Student: The target is an Immunity protein 30 domain-containing protein from Paenibacillus: MKTDKEMLISVIYNDTSRDDEIDDAVMDLSKFDDDEVIQILMKVANNASFDHMIRASAGESLADIWLRRSIINYTQLGTLTEIALKEALAMIKSNRTDWYTTFSELFPMKVKEEPILR

The starting design is a 94-residue minibinder: NVVLPLTDDPDELLEAIKELLEERAESSEEKAEIAEDIAEAKEEAAEAVESGDPLEIRSAARGVARILKNHGIPPEDFPGLSKLLIPILKKLAQ

What does the site look like?

Tutor: Every structure and binding effect here is computed, not measured. The site is mostly helical, mixing acidic residues with methionines. The binder's third helix sets Arg58, Arg66 and Lys69 against the target's Glu60, Asp23 and Asp51, with its Arg62 on the target's Met27. The binder's next loop and fourth helix reach the target's His52, Glu87 and Leu117.

Student: In the first trial, would valine in place of Arg58 and serine in place of Arg62 make the binder hold on more firmly?

Tutor: No, far less firmly, by prediction. Both arginines lie against the target's Met27 and hydrogen-bond to its Ser57. The variant has no reliable pose, and the two effects cannot be separated. The start remains the current lead, the design each trial builds on.

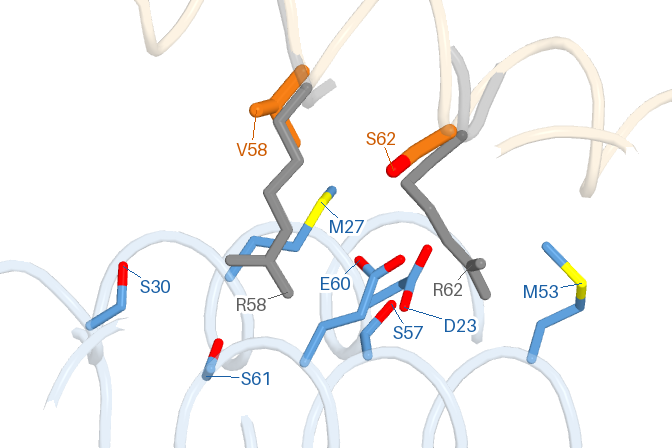
Valine and serine in place of Arg58 and Arg62, on the earlier pose, with old side chains gray, new ones orange, and target residues including Met27, Ser57 and Glu60 blue. Here and below, any dashes link polar atoms that lie close in one sampled model; only those that persist from model to model count as bonds in the text.

Student: How do phenylalanines in place of Val3 and Arg58 affect affinity?

Tutor: Predicted affinity falls sharply. The binder's loop residue Val3 only grazes the target's Arg118, while a ring at position 58 cannot keep arginine's polar bonds. No dependable pose emerges to show which matters.

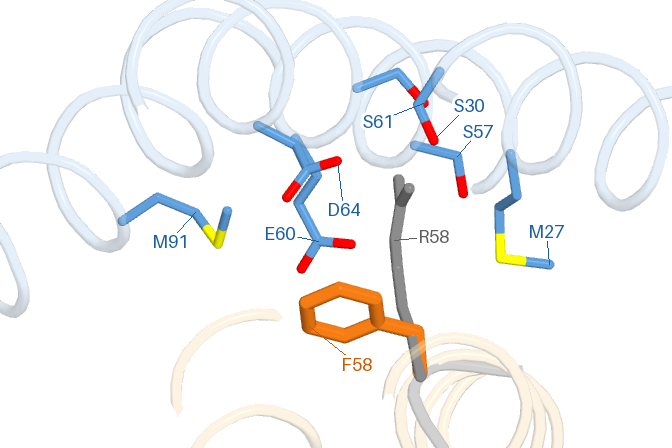
Phenylalanine in place of Arg58, on the earlier pose, near target Met27, Glu60 and Ser61.

Student: Do tyrosine in place of Arg62 and valine in place of Leu84 make it stick better?

Tutor: No, modelled binding is much worse, with no convincing pose. Tyrosine may fail to reproduce the hydrogen bonds to the target's Ser57, or the shorter valine, in helix four, may miss the target's Leu117.

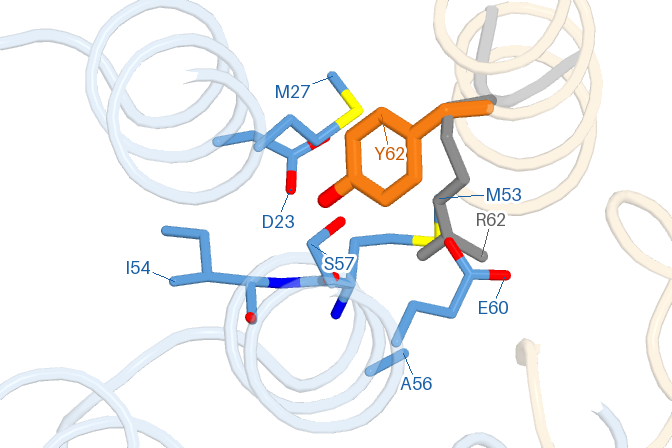
Tyrosine in place of Arg62, on the earlier pose, near target Met27, Met53 and Ser57.

Student: Which way does tryptophan in place of Ser59 push binding?

Tutor: Downward, in the prediction. This third-helix serine just brushes the target's Asp24 and Met27. A bulky ring might crowd them, though the variant's placement is uncertain.

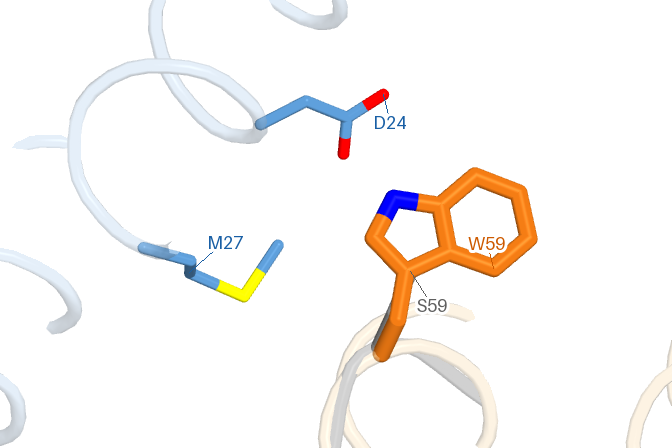
Tryptophan in place of Ser59, on the earlier pose, beside target Asp24 and Met27.

Student: With isoleucine in place of Val2 and glutamate in place of Leu6, is binding stronger or weaker?

Tutor: Stronger, as computed, and this becomes the current lead. Neither original loop residue has a lasting contact. Now Ile2 grazes the target's Leu117, and Glu6 rests against the target's Arg118, plausibly helped by opposite charges. The binder's Arg62 also gains a salt bridge to the target's Asp23. Neither substitution can take sole credit.

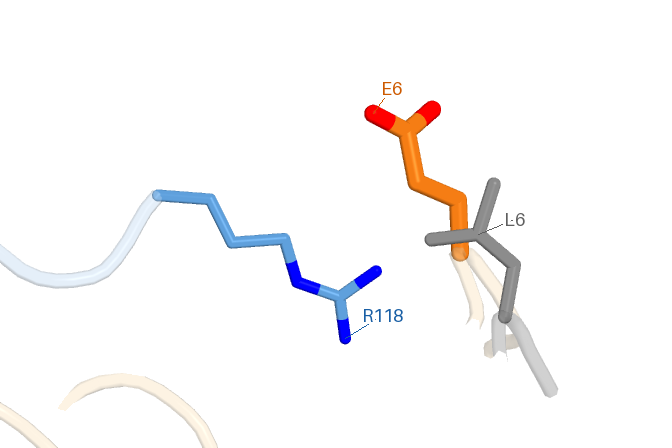
Glutamate in place of Leu6, beside target Arg118.

Student: Would tryptophan in place of Glu6 give a firmer hold?

Tutor: No, the expected hold is far weaker. Tryptophan still meets the target's Arg118, but the binder's Pro79 and Leu81 lose contacts with the target's Leu117. Touching that arginine is apparently not enough; charge or size may matter.

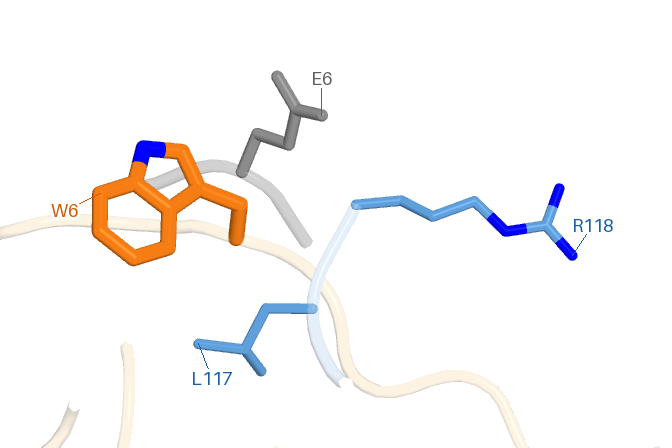
Tryptophan in place of Glu6, with target Leu117 and Arg118.

Student: What does lysine in place of Arg66 do to affinity?

Tutor: Predicted affinity decreases. Arginine lies against the target's Asp20 and pairs with its Asp23, whereas lysine only skims its Asp20 and Met53. The pose shifts, and the binder's Arg62 loses hydrogen bonds. Arginine's reach and broad tip seem to supply something charge alone does not.

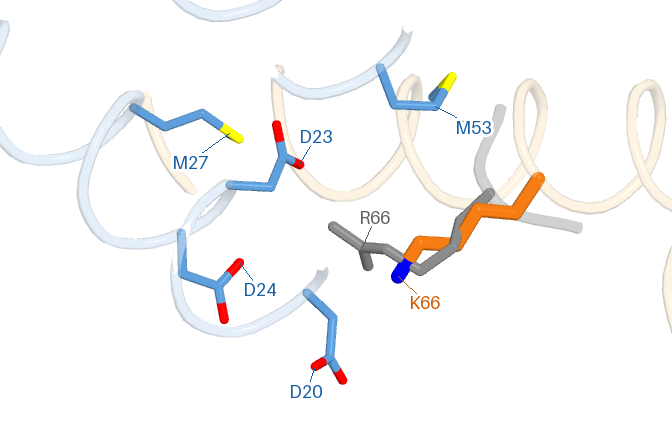
Lysine in place of Arg66, near target Asp20, Asp23 and Met53.

Student: Does tyrosine in place of Gly80 improve binding?

Tutor: No, it worsens modelled binding. This loop glycine's backbone hydrogen-bonds to the target's Glu87. Tyrosine trades that bond for contact with the target's Leu117, and packing on the target's Met53 diminishes.

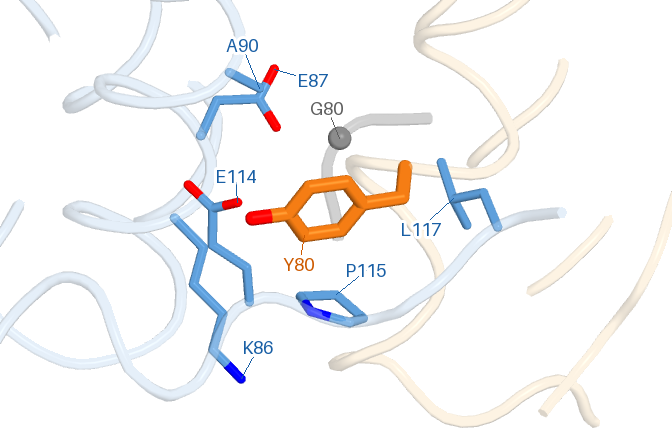
Tyrosine in place of Gly80, near target Glu87 and Leu117.

Student: In which direction does histidine in place of Glu76 move binding?

Tutor: Steeply downward, by prediction, with no trustworthy pose. The loop glutamate rests on the target's His52 and hydrogen-bonds to it. Histidine may lack the reach or charge for that pairing.

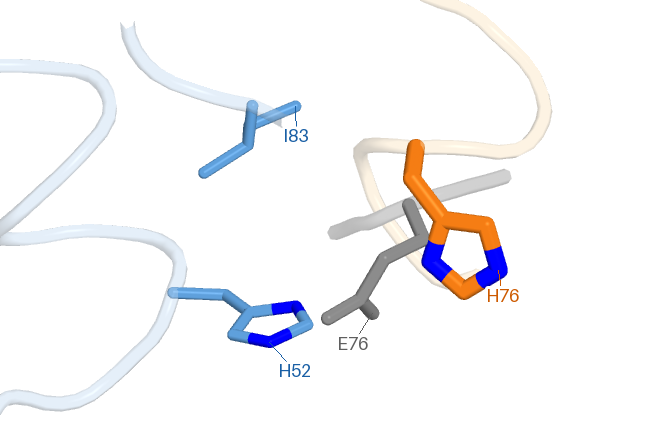
Histidine in place of Glu76, with target His52 and Ile83.

Student: Stronger or weaker with lysine in place of Arg66 and arginine in place of Glu76?

Tutor: Much weaker, as computed, and the pose is unresolved. The binder's partners for the target's Asp23 and His52 both change. Lysine alone costs less, suggesting that reversing the charge at position 76 adds harm.

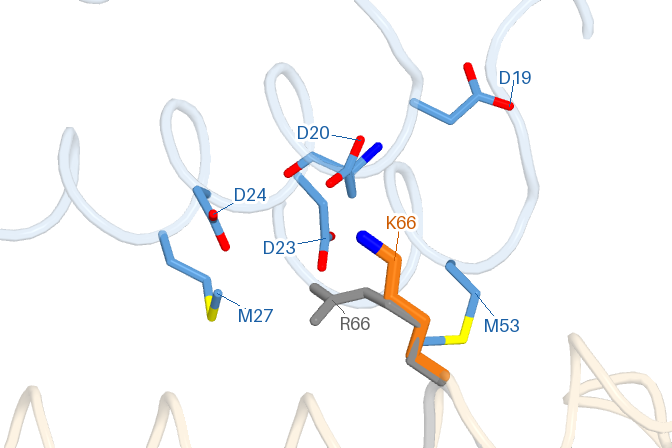
Lysine in place of Arg66, on the earlier pose, near target Asp20 and Asp23.

Student: Would the binder hold more firmly with glutamine in place of Leu84?

Tutor: No, far less firmly in the prediction, with no settled pose. In the current lead, this leucine hardly reaches the target's Arg118, so contacts don't explain the loss. Perhaps a nonpolar side chain here supports the binder's own fold.

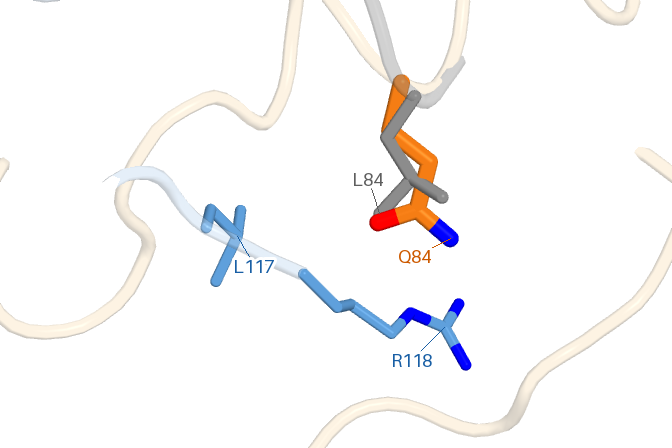
Glutamine in place of Leu84, on the earlier pose, near target Leu117 and Arg118.

Student: How does affinity respond to methionine in place of Gly80?

Tutor: Expected affinity decreases. The backbone bond to the target's Glu87 disappears, and methionine finds no steady partner. Tyrosine loses the same bond, so the loop probably needs glycine's smallness or flexibility.

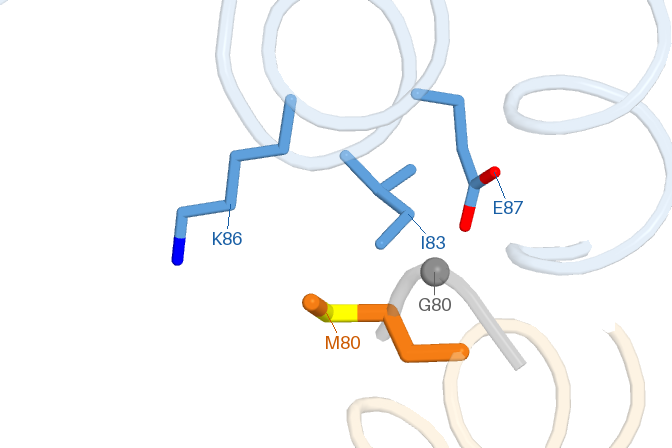
Methionine in place of Gly80, with the old binder on the new pose, near target Lys86 and Glu87.

Student: Do glutamate in place of Arg58 and alanine in place of Pro79 help it stick?

Tutor: No, predicted binding is far worse, without a reliable pose. Glutamate could repel the target's Glu60. Alanine could loosen the loop where proline meets the target's Lys86 and bonds, backbone to backbone, with its Leu117. Either or both may be responsible.

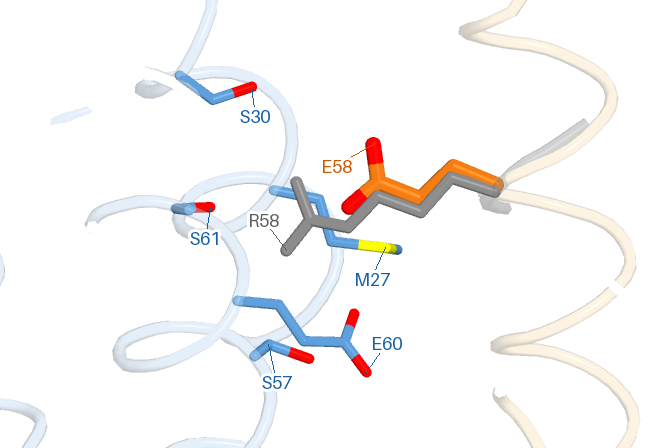
Glutamate in place of Arg58, on the earlier pose, near target Glu60 and Ser61.

Student: Which way does asparagine in place of Arg58 push binding?

Tutor: Strongly upward, in the prediction, making this the current lead. The pose shifts: position 58 leaves the target's Met27, Ser57, Glu60 and Ser61 to lie against its Met91 and hydrogen-bond with its Asn95. The binder's Arg62 now occupies the vacated patch, pairing with the target's Glu60 and Asp64. A short, neutral amide seems to allow a better seating, so the earlier losses need not mean that position 58 requires arginine.

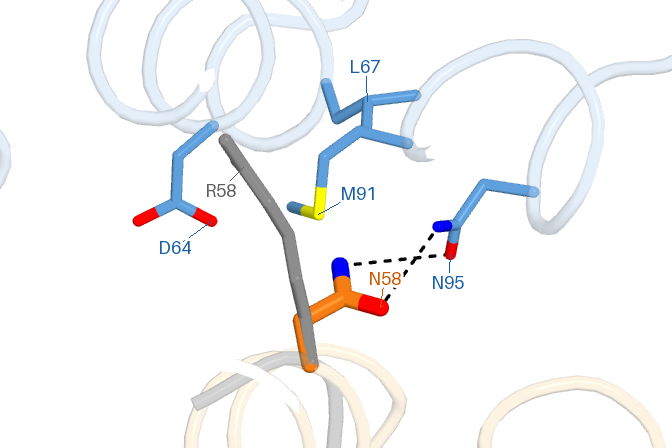
Asparagine in place of Arg58, with the old binder on the new pose, near target Met91 and Asn95.

Student: Is binding stronger or weaker with arginine in place of Pro5 and tyrosine in place of Leu84?

Tutor: Far weaker, as modelled. Both original residues engage the target's Arg118, proline by a backbone hydrogen bond and leucine by packing. Charge repulsion or ring bulk could interfere, but no credible pose distinguishes them.

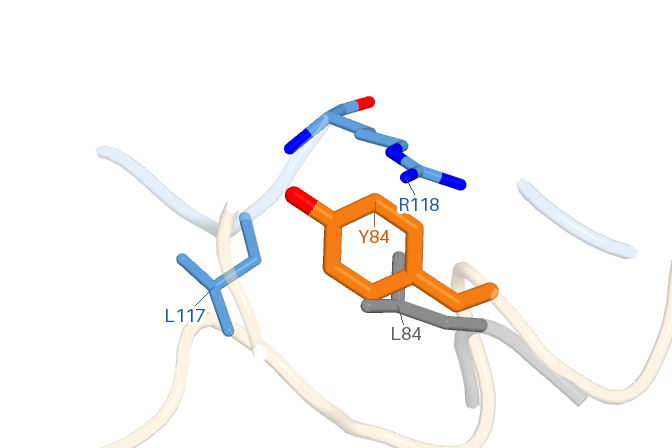
Tyrosine in place of Leu84, on the earlier pose, beside target Leu117 and Arg118.

Student: Would histidines in place of Lys69 and Lys83 tighten the hold?

Tutor: No, the predicted hold is much looser. The binder's Lys69 forms a salt bridge with the target's Asp23, and Lys83, in helix four, with the target's Glu60 and Glu87. The histidines merely touch the target's Met53 and Ile116, respectively. Being shorter and mostly uncharged, they probably suit this acidic surface poorly.

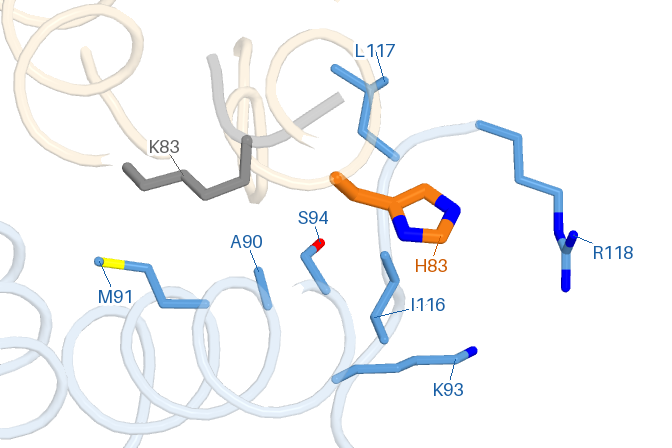
Histidine in place of Lys83, near target Ala90, Met91 and Ile116.

Student: What is the effect on affinity of lysine in place of Ser59?

Tutor: Computed affinity drops greatly. Serine has no lasting contact in the current lead, while lysine reaches the target's Met27 and pairs with its Asp28. But the binder shifts, and its Asn58 loses the target's Met91 and Asn95. The new salt bridge may come at the price of a better overall fit.

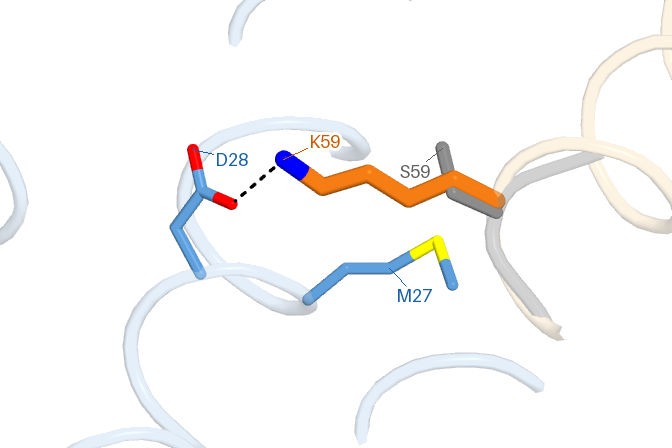
Lysine in place of Ser59, with the old binder on the new pose, beside target Met27 and Asp28.

Student: Does threonine in place of Ile86 make it stick better?

Tutor: No, expected binding is much worse, and the placement is uncertain. This fourth-helix isoleucine leans on the target's Ser94. Smaller, polar threonine might weaken that contact or the helix's own packing.

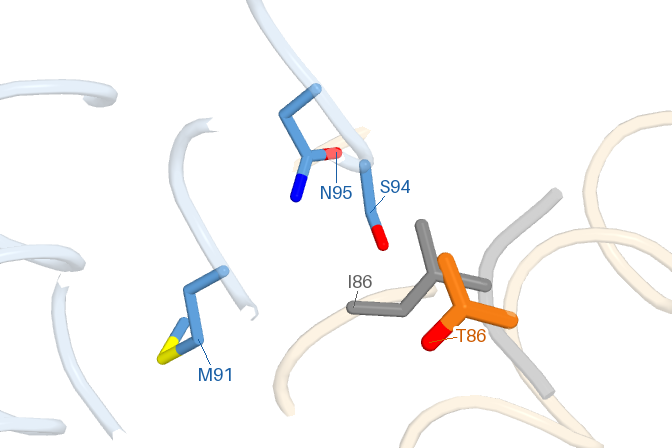
Threonine in place of Ile86, near target Met91, Ser94 and Asn95.

Student: Where does alanine in place of Lys83 send binding?

Tutor: Far downward, by prediction. Alanine keeps contact with the target's Ala90 and Met91 but loses the salt bridges to its Glu60 and Glu87, and the binder's Asn58 loses its partners too. That suggests lysine's charged tip helps anchor the arrangement.

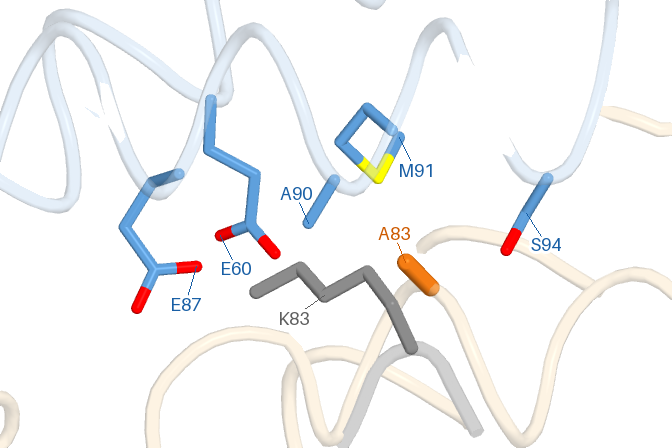
Alanine in place of Lys83, near target Glu60, Glu87, Ala90 and Met91.

Student: Which design is best overall?

Tutor: The one carrying isoleucine in place of Val2, glutamate in place of Leu6 and asparagine in place of Arg58. Its interface is confidently modelled, and it is predicted to bind far better than the start: NIVLPETDDPDELLEAIKELLEERAESSEEKAEIAEDIAEAKEEAAEAVESGDPLEINSAARGVARILKNHGIPPEDFPGLSKLLIPILKKLAQ

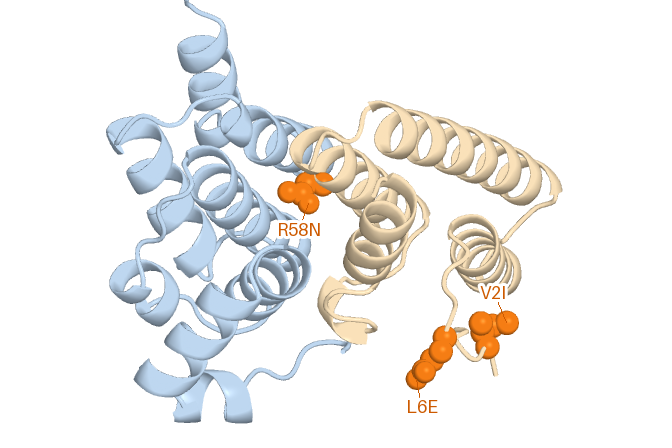
The whole final complex, with the target pale blue, the binder pale orange and the side chains that differ from the start as orange spheres.

Student: So what does this target want from a binder?

Tutor: The predictions favor long, positive side chains facing its acidic helices. The binder's Arg62 pairs with target Glu60 and Asp64, its Arg66 with target Asp24 and Asp28, its Lys69 with target Asp23, and its Lys83 with target Glu60 and Glu87. At binder position 58, however, they prefer neutral asparagine, which reaches the target's Met91 and Asn95.

Around that core, they favor keeping the binder's Glu76 by the target's His52, glycine at position 80 for its backbone bond, and nonpolar Leu84 and Ile86. The binder's Ile2 and Glu6, introduced together, appear to suit the target's tail.

They argue against bulky residues at binder positions 6, 59 and 80, polar replacements at 84 and 86, and treating lysine as equivalent to arginine at 66. Even on this acidic surface, an added salt bridge can accompany weaker predicted binding when the rest of the binder shifts.